Editing a minibinder against a bacterial DNA repair methyltransferase

A tyrosine at the very end of the target chain marked this binding site, which also took in a short proline-rich stretch and the faces of neighboring helices. The target was a bacterial methylated-DNA--[protein]-cysteine S-methyltransferase, and the design was a helical minibinder of 63 residues. All structures and binding outcomes here came from computation, not measurement.

Target sequence: MLPFGSMEAQERMAPAPQGLVEQPLRVLMPSPIGELGVELRGTTVTRLLIEPAPAEREIFLSLHGIDGSDFLDEVFGRLSEYFAGARRKLELELDLGACGLDSFTRRVLKETAKIPYGRTRTYQEIAEHTGRPGAGREVLSALLGNPIPILIPCHRVVHGKADFGGYVGGAERKIWLLDLESQGIQVY

Starting binder: MNFGKVSPRELFLLILDFIEEGGDVDEFLREFFEKYPESRSYINEEWLRLTFEEFKRFHDRRQ

Predicted starting complex, target first:
Amino acid sequence: MLPFGSMEAQERMAPAPQGLVEQPLRVLMPSPIGELGVELRGTTVTRLLIEPAPAEREIFLSLHGIDGSDFLDEVFGRLSEYFAGARRKLELELDLGACGLDSFTRRVLKETAKIPYGRTRTYQEIAEHTGRPGAGREVLSALLGNPIPILIPCHRVVHGKADFGGYVGGAERKIWLLDLESQGIQVY
Amino acid sequence: MNFGKVSPRELFLLILDFIEEGGDVDEFLREFFEKYPESRSYINEEWLRLTFEEFKRFHDRRQ
């Protein structure tokens, strides 16, 4: 029998996941929107950086000359298929536990993850779905801190048809991703 | 006949390598389709040109 929330919190805050035994793998991957820095632990994705800054880039390995895991090959393959328009659903396991996100940001990311490929929601709609109507600006701020863009599709949250709003990877990449998703599946 | 199909993953690595060697999109398209002629049945040439140009644009901005 779980005590009133505290035992559940302890179980979720139990000793570091198996990742202490298994070091994170950080790899730079090519893409049509620039270099991606992807961090993996076991079979989960824990971060994705779009064009990592020079200091951040230093902790990532190039694909060239490394022995990948089966999961690394799966992640790179699925992302590449997505960017080629050959995959709509990535279906990769994510772990946000180490990111230190506040509860509002977690709710925003959860609602954002529900937006289907090729569809959009407004910042105000997301705010309403998190139980904070009128908090659209705070939704934008939370989404700019998305630790795993693409897989958590913050590019699908917009102001409206003529104004897409900000994006963690910059406005030009947001437009590119929305264009990709508005076209049919490419031949592959 | 199905041997040698180029996956999106393989394609992106080929594009990156070609750009790092200093090649341009017209050279890439010629050499790619010469080496993988069957790929014309599943890779649209205009799409491939635009994709190469996106890789090149971001590569050049990092320089």

Each mutant was made from the best binder so far, called the incumbent, and compared with it. An edit was carried forward only if its mutant became the new incumbent.

The first edit was Pro8Leu, in binder helix 1, where the proline rested against target Ser80, Glu81, Ala84 and Tyr188. The predicted effect on binding was negative. The mutant could not be placed reliably, so its contacts were unknown, but leucine may have been too bulky for a spot that suited proline's compact ring.

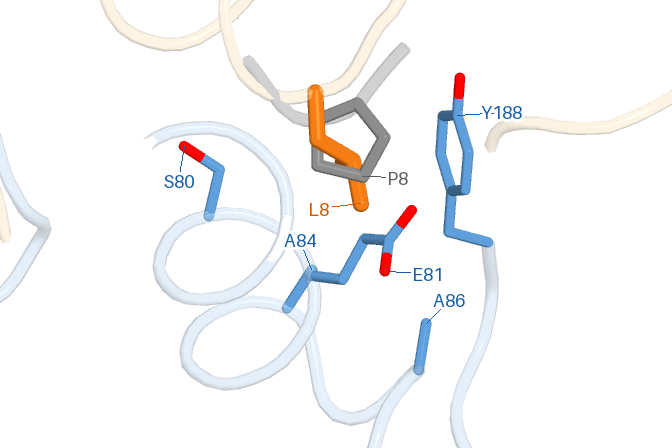
Pro8Leu, with the old side chain in gray, the new one in orange, and target Ser80, Glu81, Ala84 and Tyr188 in blue. Only one of the repeated predictions is pictured each time, with dashes for its possible hydrogen bonds; only those that persist from model to model count as bonds in the text.

Ser7Lys changed the preceding loop residue, which only grazed target Tyr188. With lysine installed, the design was predicted to be a far inferior binder. No trustworthy arrangement of the complex emerged. Serine often caps the start of a helix, and a long, charged side chain may have unsettled that junction.

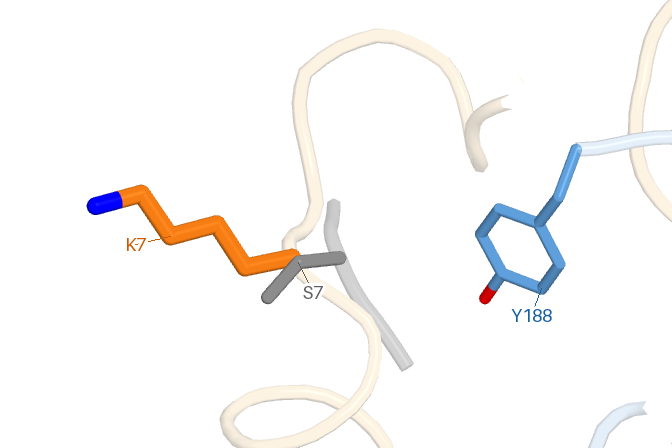
Ser7Lys beside target Tyr188.

Phe12Glu replaced a helix 1 ring that lay against target Pro32, Ser80 and Phe83. In modelled binding, this mutant fell far short of the incumbent. Its position on the target was uncertain, but a carboxylate is costly to bury and would probably be a poor partner for this largely nonpolar patch.

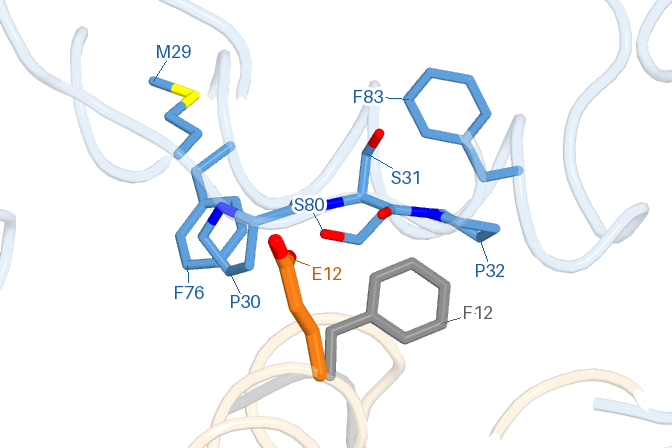
Phe12Glu among target Pro30, Pro32, Phe76, Ser80 and Phe83.

Phe55Ile altered binder helix 4, where the phenylalanine covered target Pro30, Ser31 and Pro32. The computed call was much worse binding, and no dependable placement was found. Isoleucine is hydrophobic too, but it branches next to the backbone, which may have cost it reach and a comfortable fit in the helix.

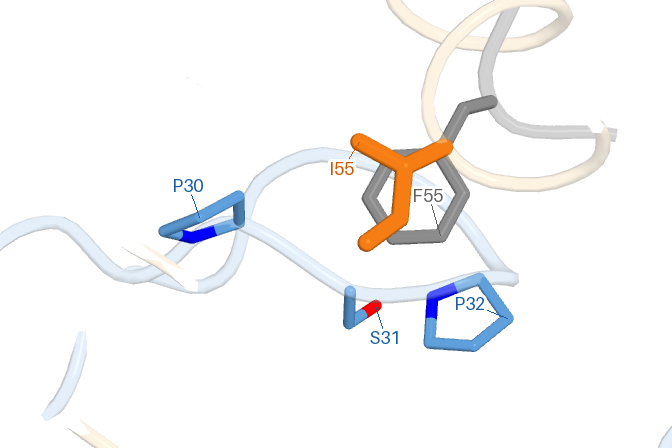
Phe55Ile beside target Pro30, Ser31 and Pro32.

Phe55Met changed the same ring over target Pro30, Ser31 and Pro32. Predicted association was favored over the starting design, and this mutant became the incumbent. Met55 kept contact with target Ser31 and Pro32, while binder Thr51 gained target Pro32 and binder Phe12 gained target Ala84. Binder Glu54 and Arg62 lost some packing, but binder Arg61 no longer sat near the like charge of target Arg173. A flexible, unbranched side chain plausibly let the surfaces settle together as neither phenylalanine nor isoleucine could.

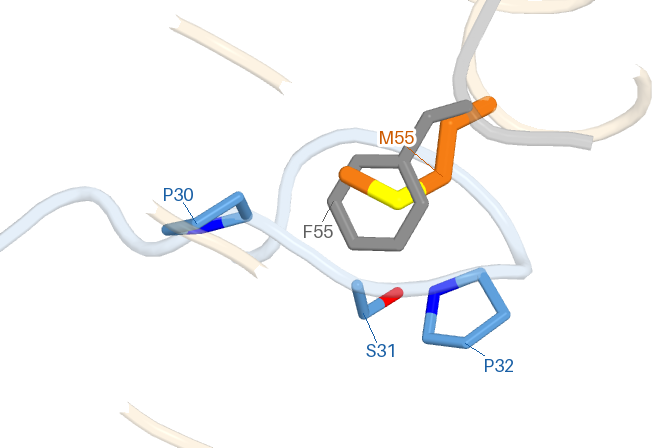
Phe55Met beside target Pro30, Ser31 and Pro32.

Phe58Lys, one turn further along helix 4, replaced a ring touching target Pro32, Ile33, Gly34, Glu172 and Arg173. With this edit, affinity was expected to fall sharply. The binder adopted a different pose, in which Lys58 formed a salt bridge with target Glu51. That ion pair apparently could not make up for broad aromatic packing.

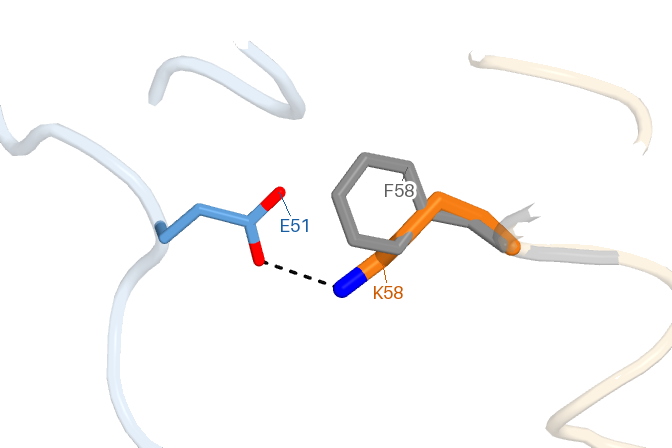
Phe58Lys with target Glu51.

Phe58Ser put a small polar group in place of the same ring, between the target's Pro32 loop and its Glu172 and Arg173. The computed effect on binding was strongly negative. Ser58 held no steady contact and the binder shifted, its Pro8 leaving target Ser80, Glu81 and Ala84 for Phe76, and its Arg9 reaching target Ile66. The ring therefore seemed to help position even the far end of the interface.

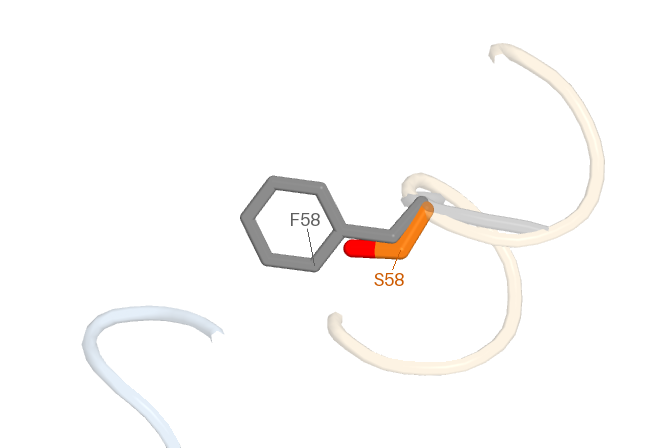
Phe58Ser, with no target residue near enough to be drawn.

Glu54Ile replaced a helix 4 glutamate that leaned on target Trp176. Carrying isoleucine, the design was modelled as a much poorer binder. Ile54 only brushed target Pro32 and Trp176, although binder Leu11 picked up target Tyr188. Glutamate's length may have mattered more here than added hydrophobicity.

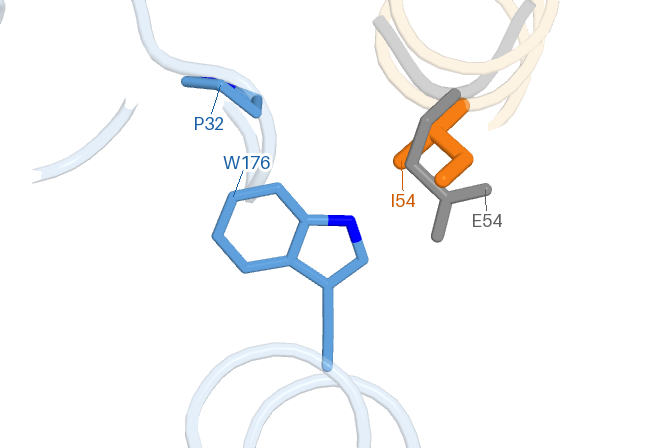
Glu54Ile near target Pro32 and Trp176.

Arg62Phe, near the end of helix 4, changed an arginine that formed a salt bridge with target Glu51. The mutant was predicted to underperform the incumbent by a wide margin. Its binding mode was unresolved, but phenylalanine cannot form that bridge, and the missing charge pair was a likely cause.

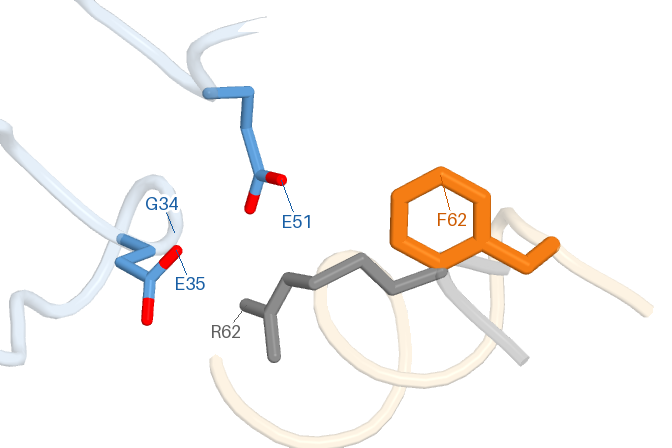
Arg62Phe near target Gly34, Glu35 and Glu51.

Phe12Leu returned to the helix 1 ring, which by now touched target Pro30, Pro32, Ser80, Phe83 and Ala84. The predicted verdict was worse binding. Leu12 retained only target Pro32 and Ser80. Binder Trp47 gained target Ile185, but binder Met55 and Phe58 lost target Pro32, binder Glu54 lost target Trp176, and like charges drew closer. Leucine seemed to offer suitable chemistry with too little surface.

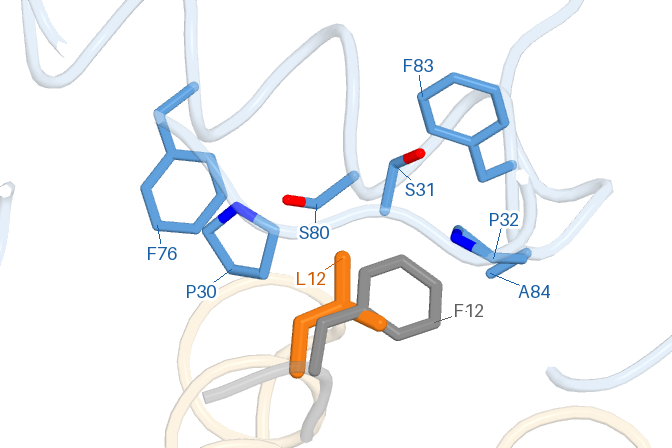
Phe12Leu among target Pro30, Pro32, Ser80, Phe83 and Ala84.

Arg57Glu reversed the charge of a helix 4 residue that was paired with target Glu172. Modelled association was heavily disfavored relative to the incumbent. There was no reliable complex to inspect, though the edit presumably turned a salt bridge into repulsion between carboxylates.

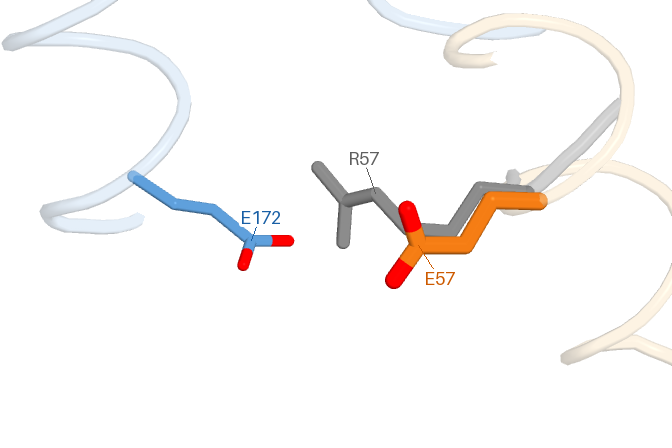
Arg57Glu beside target Glu172.

Phe58Trp enlarged the ring that met target Pro32, Ile33, Gly34, Glu172 and Arg173. Affinity was predicted to rise, and the mutant became the incumbent, carrying Met55 and Trp58. The tryptophan kept all those partners except Pro32, which binder Met55 also lost. The contacts alone did not explain the gain, although the broader indole may have covered the remaining surface more fully.

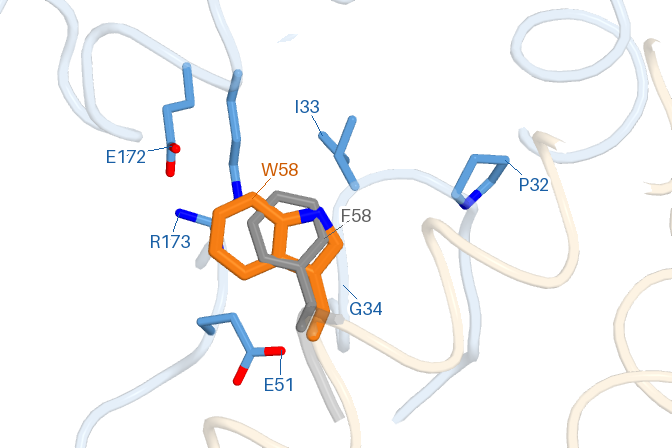
Phe58Trp among target Pro32, Ile33, Gly34, Glu172 and Arg173.

Pro8Asp introduced an acid where the helix 1 proline still nestled against target Ser80, Glu81, Ala84 and Tyr188. Its predicted effect on binding was large and negative, and the mutant had no clear seat on the target. As with leucine, the snug fit of the ring was probably lost, and repulsion from target Glu81 may have added to the cost.

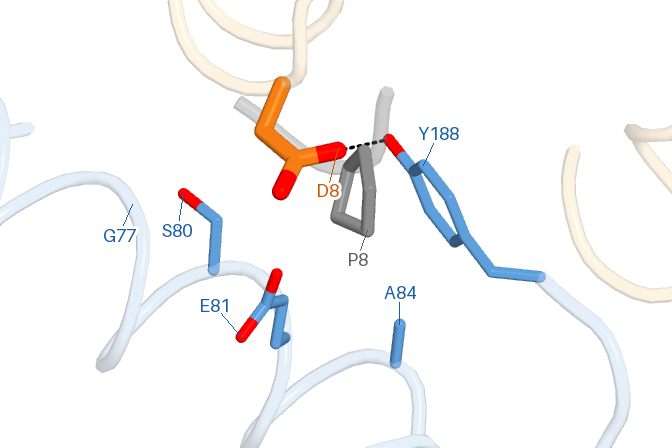
Pro8Asp among target Gly77, Ser80, Glu81, Ala84 and Tyr188.

Arg9Tyr changed the next residue in helix 1, which in the incumbent lay across target Phe76 and Gly77. With tyrosine installed, the design was predicted to be a superior binder, and Tyr9 joined Met55 and Trp58 in the new incumbent. Tyr9 touched only target Phe76, a partner that binder Leu13 gave up. Contact between aromatic rings may have suited this spot better, though no added contact accounted for the gain.

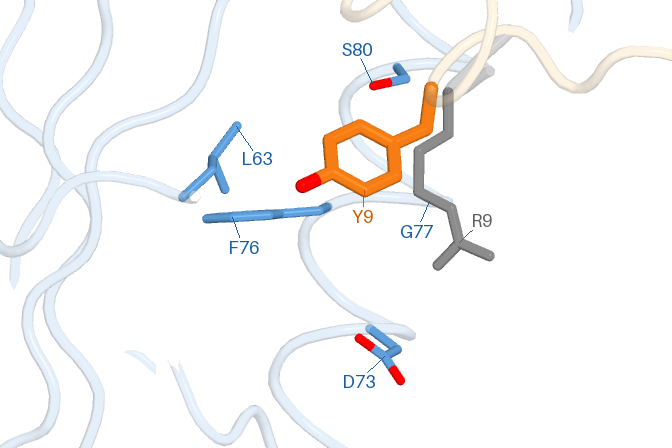
Arg9Tyr near target Leu63, Asp73, Phe76 and Gly77.

Thr51Val exchanged a hydroxyl for a methyl group on a helix 4 residue touching target Pro32. This mutant trailed the incumbent badly in predicted binding. Val51 reached target Pro30 as well as Pro32, but the binder shifted, and target Tyr188 lost its backbone hydrogen bonds with binder Val6 and Ser7 and its packing with binder Trp47. A local gain apparently came at a greater cost elsewhere.

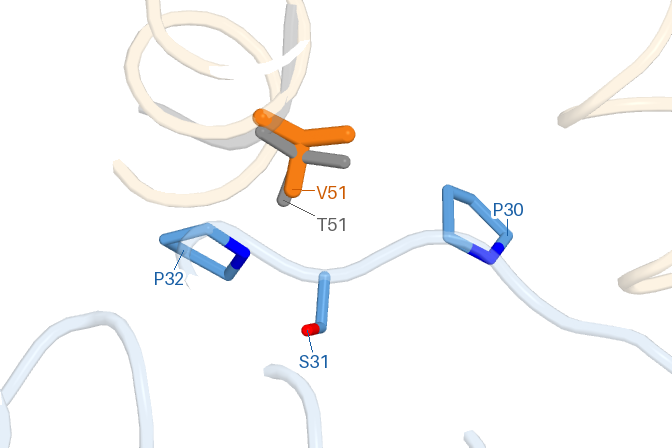
Thr51Val beside target Pro30, Ser31 and Pro32.

Phe12Val shortened the helix 1 side chain then spanning target Pro30, Pro32, Ser80 and Phe83. The computed call was far worse binding. Val12 reached only target Pro30, and binder Trp47 lost target Tyr188. Together with the leucine and glutamate mutants, this suggested that the position needed both size and nonpolar character.

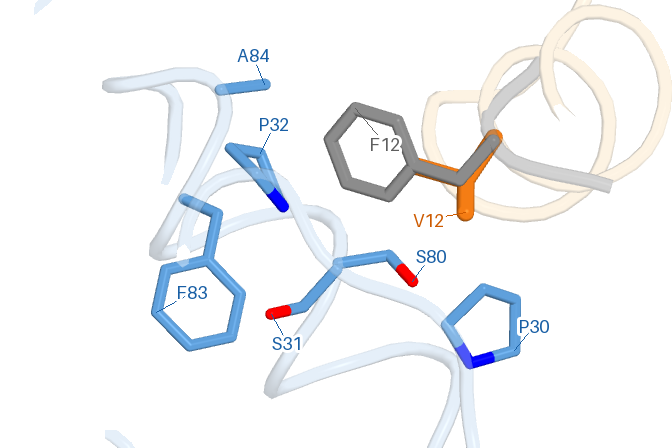
Phe12Val among target Pro30, Pro32, Ser80 and Phe83.

Ser7Ile revisited the binder's loop serine, which now made a backbone hydrogen bond to target Tyr188. Association was predicted to be strongly disfavored compared with the incumbent. Ile7 merely skimmed the tyrosine, the hydrogen bond was gone, and binder Trp47 lost the same partner. Like lysine, isoleucine may have disturbed a loop shape that serine supported, which is one way a side chain can affect a backbone contact.

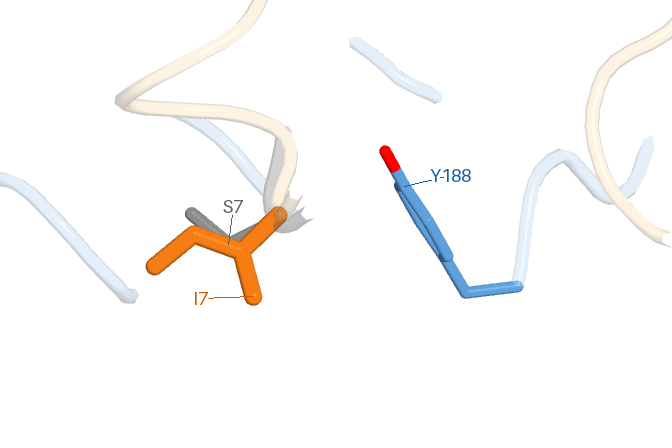
Ser7Ile beside target Tyr188.

Leu11Phe placed a ring on helix 1 where leucine sat against target Tyr188. With this edit, computed affinity dropped steeply. Phe11 still touched the tyrosine, but binder Phe12 lost target Pro30 and binder Glu54 lost target Trp176. The extra bulk may have acted as a wedge that loosened packing further along the interface.

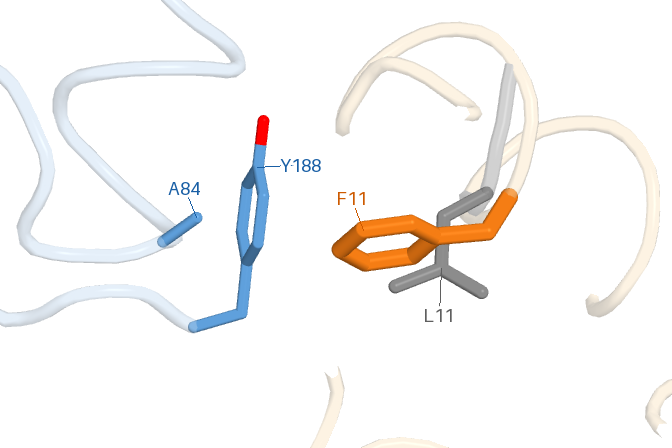
Leu11Phe near target Ala84 and Tyr188.

The best design overall combined Arg9Tyr, Phe55Met and Phe58Trp, and it was predicted to bind far better than the start, with a confidently modelled interface.

Final binder: MNFGKVSPYELFLLILDFIEEGGDVDEFLREFFEKYPESRSYINEEWLRLTFEEMKRWHDRRQ

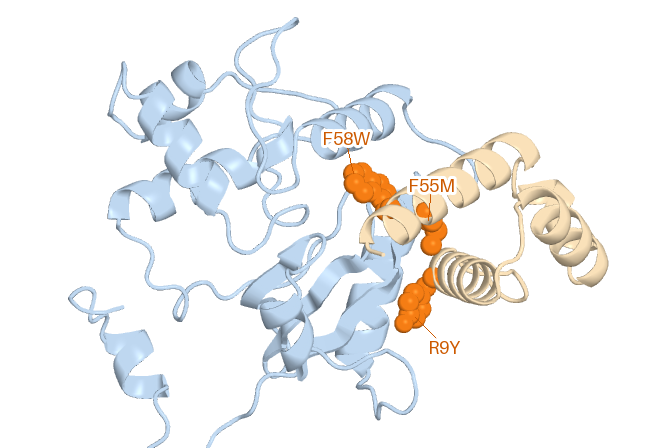
The whole final complex, with the target in pale blue, the binder in pale orange and the side chains that differ from the start as orange spheres.

The predictions favored a binder with a closely fitted nonpolar center. On helix 1, that meant compact Pro8 against the target helix bearing Ser80 and Ala84, aromatic Tyr9 on target Phe76, and the full ring of Phe12 reaching from target Pro30 and Pro32 to Phe83. On helix 4, it meant Thr51 by target Pro32, flexible Met55 by target Ser31, and a large aromatic at position 58, where tryptophan did best against target Ile33, Gly34, Glu172 and Arg173.

Around that center, the favored binder kept Arg57 and Arg62 opposite target Glu172 and Glu51, respectively, and Glu54 against target Trp176. It held target Tyr188 with small Ser7 in the loop and moderately sized Leu11, assisted by its own Val6, Tyr42, Ile43 and Trp47, which were never edited. The predictions argued against shrinking or charging the rings at binder positions 12 and 58, replacing Pro8, removing the salt bridges, adding bulk beside target Tyr188, and placing valine at binder position 51 or isoleucine at 54 or 55.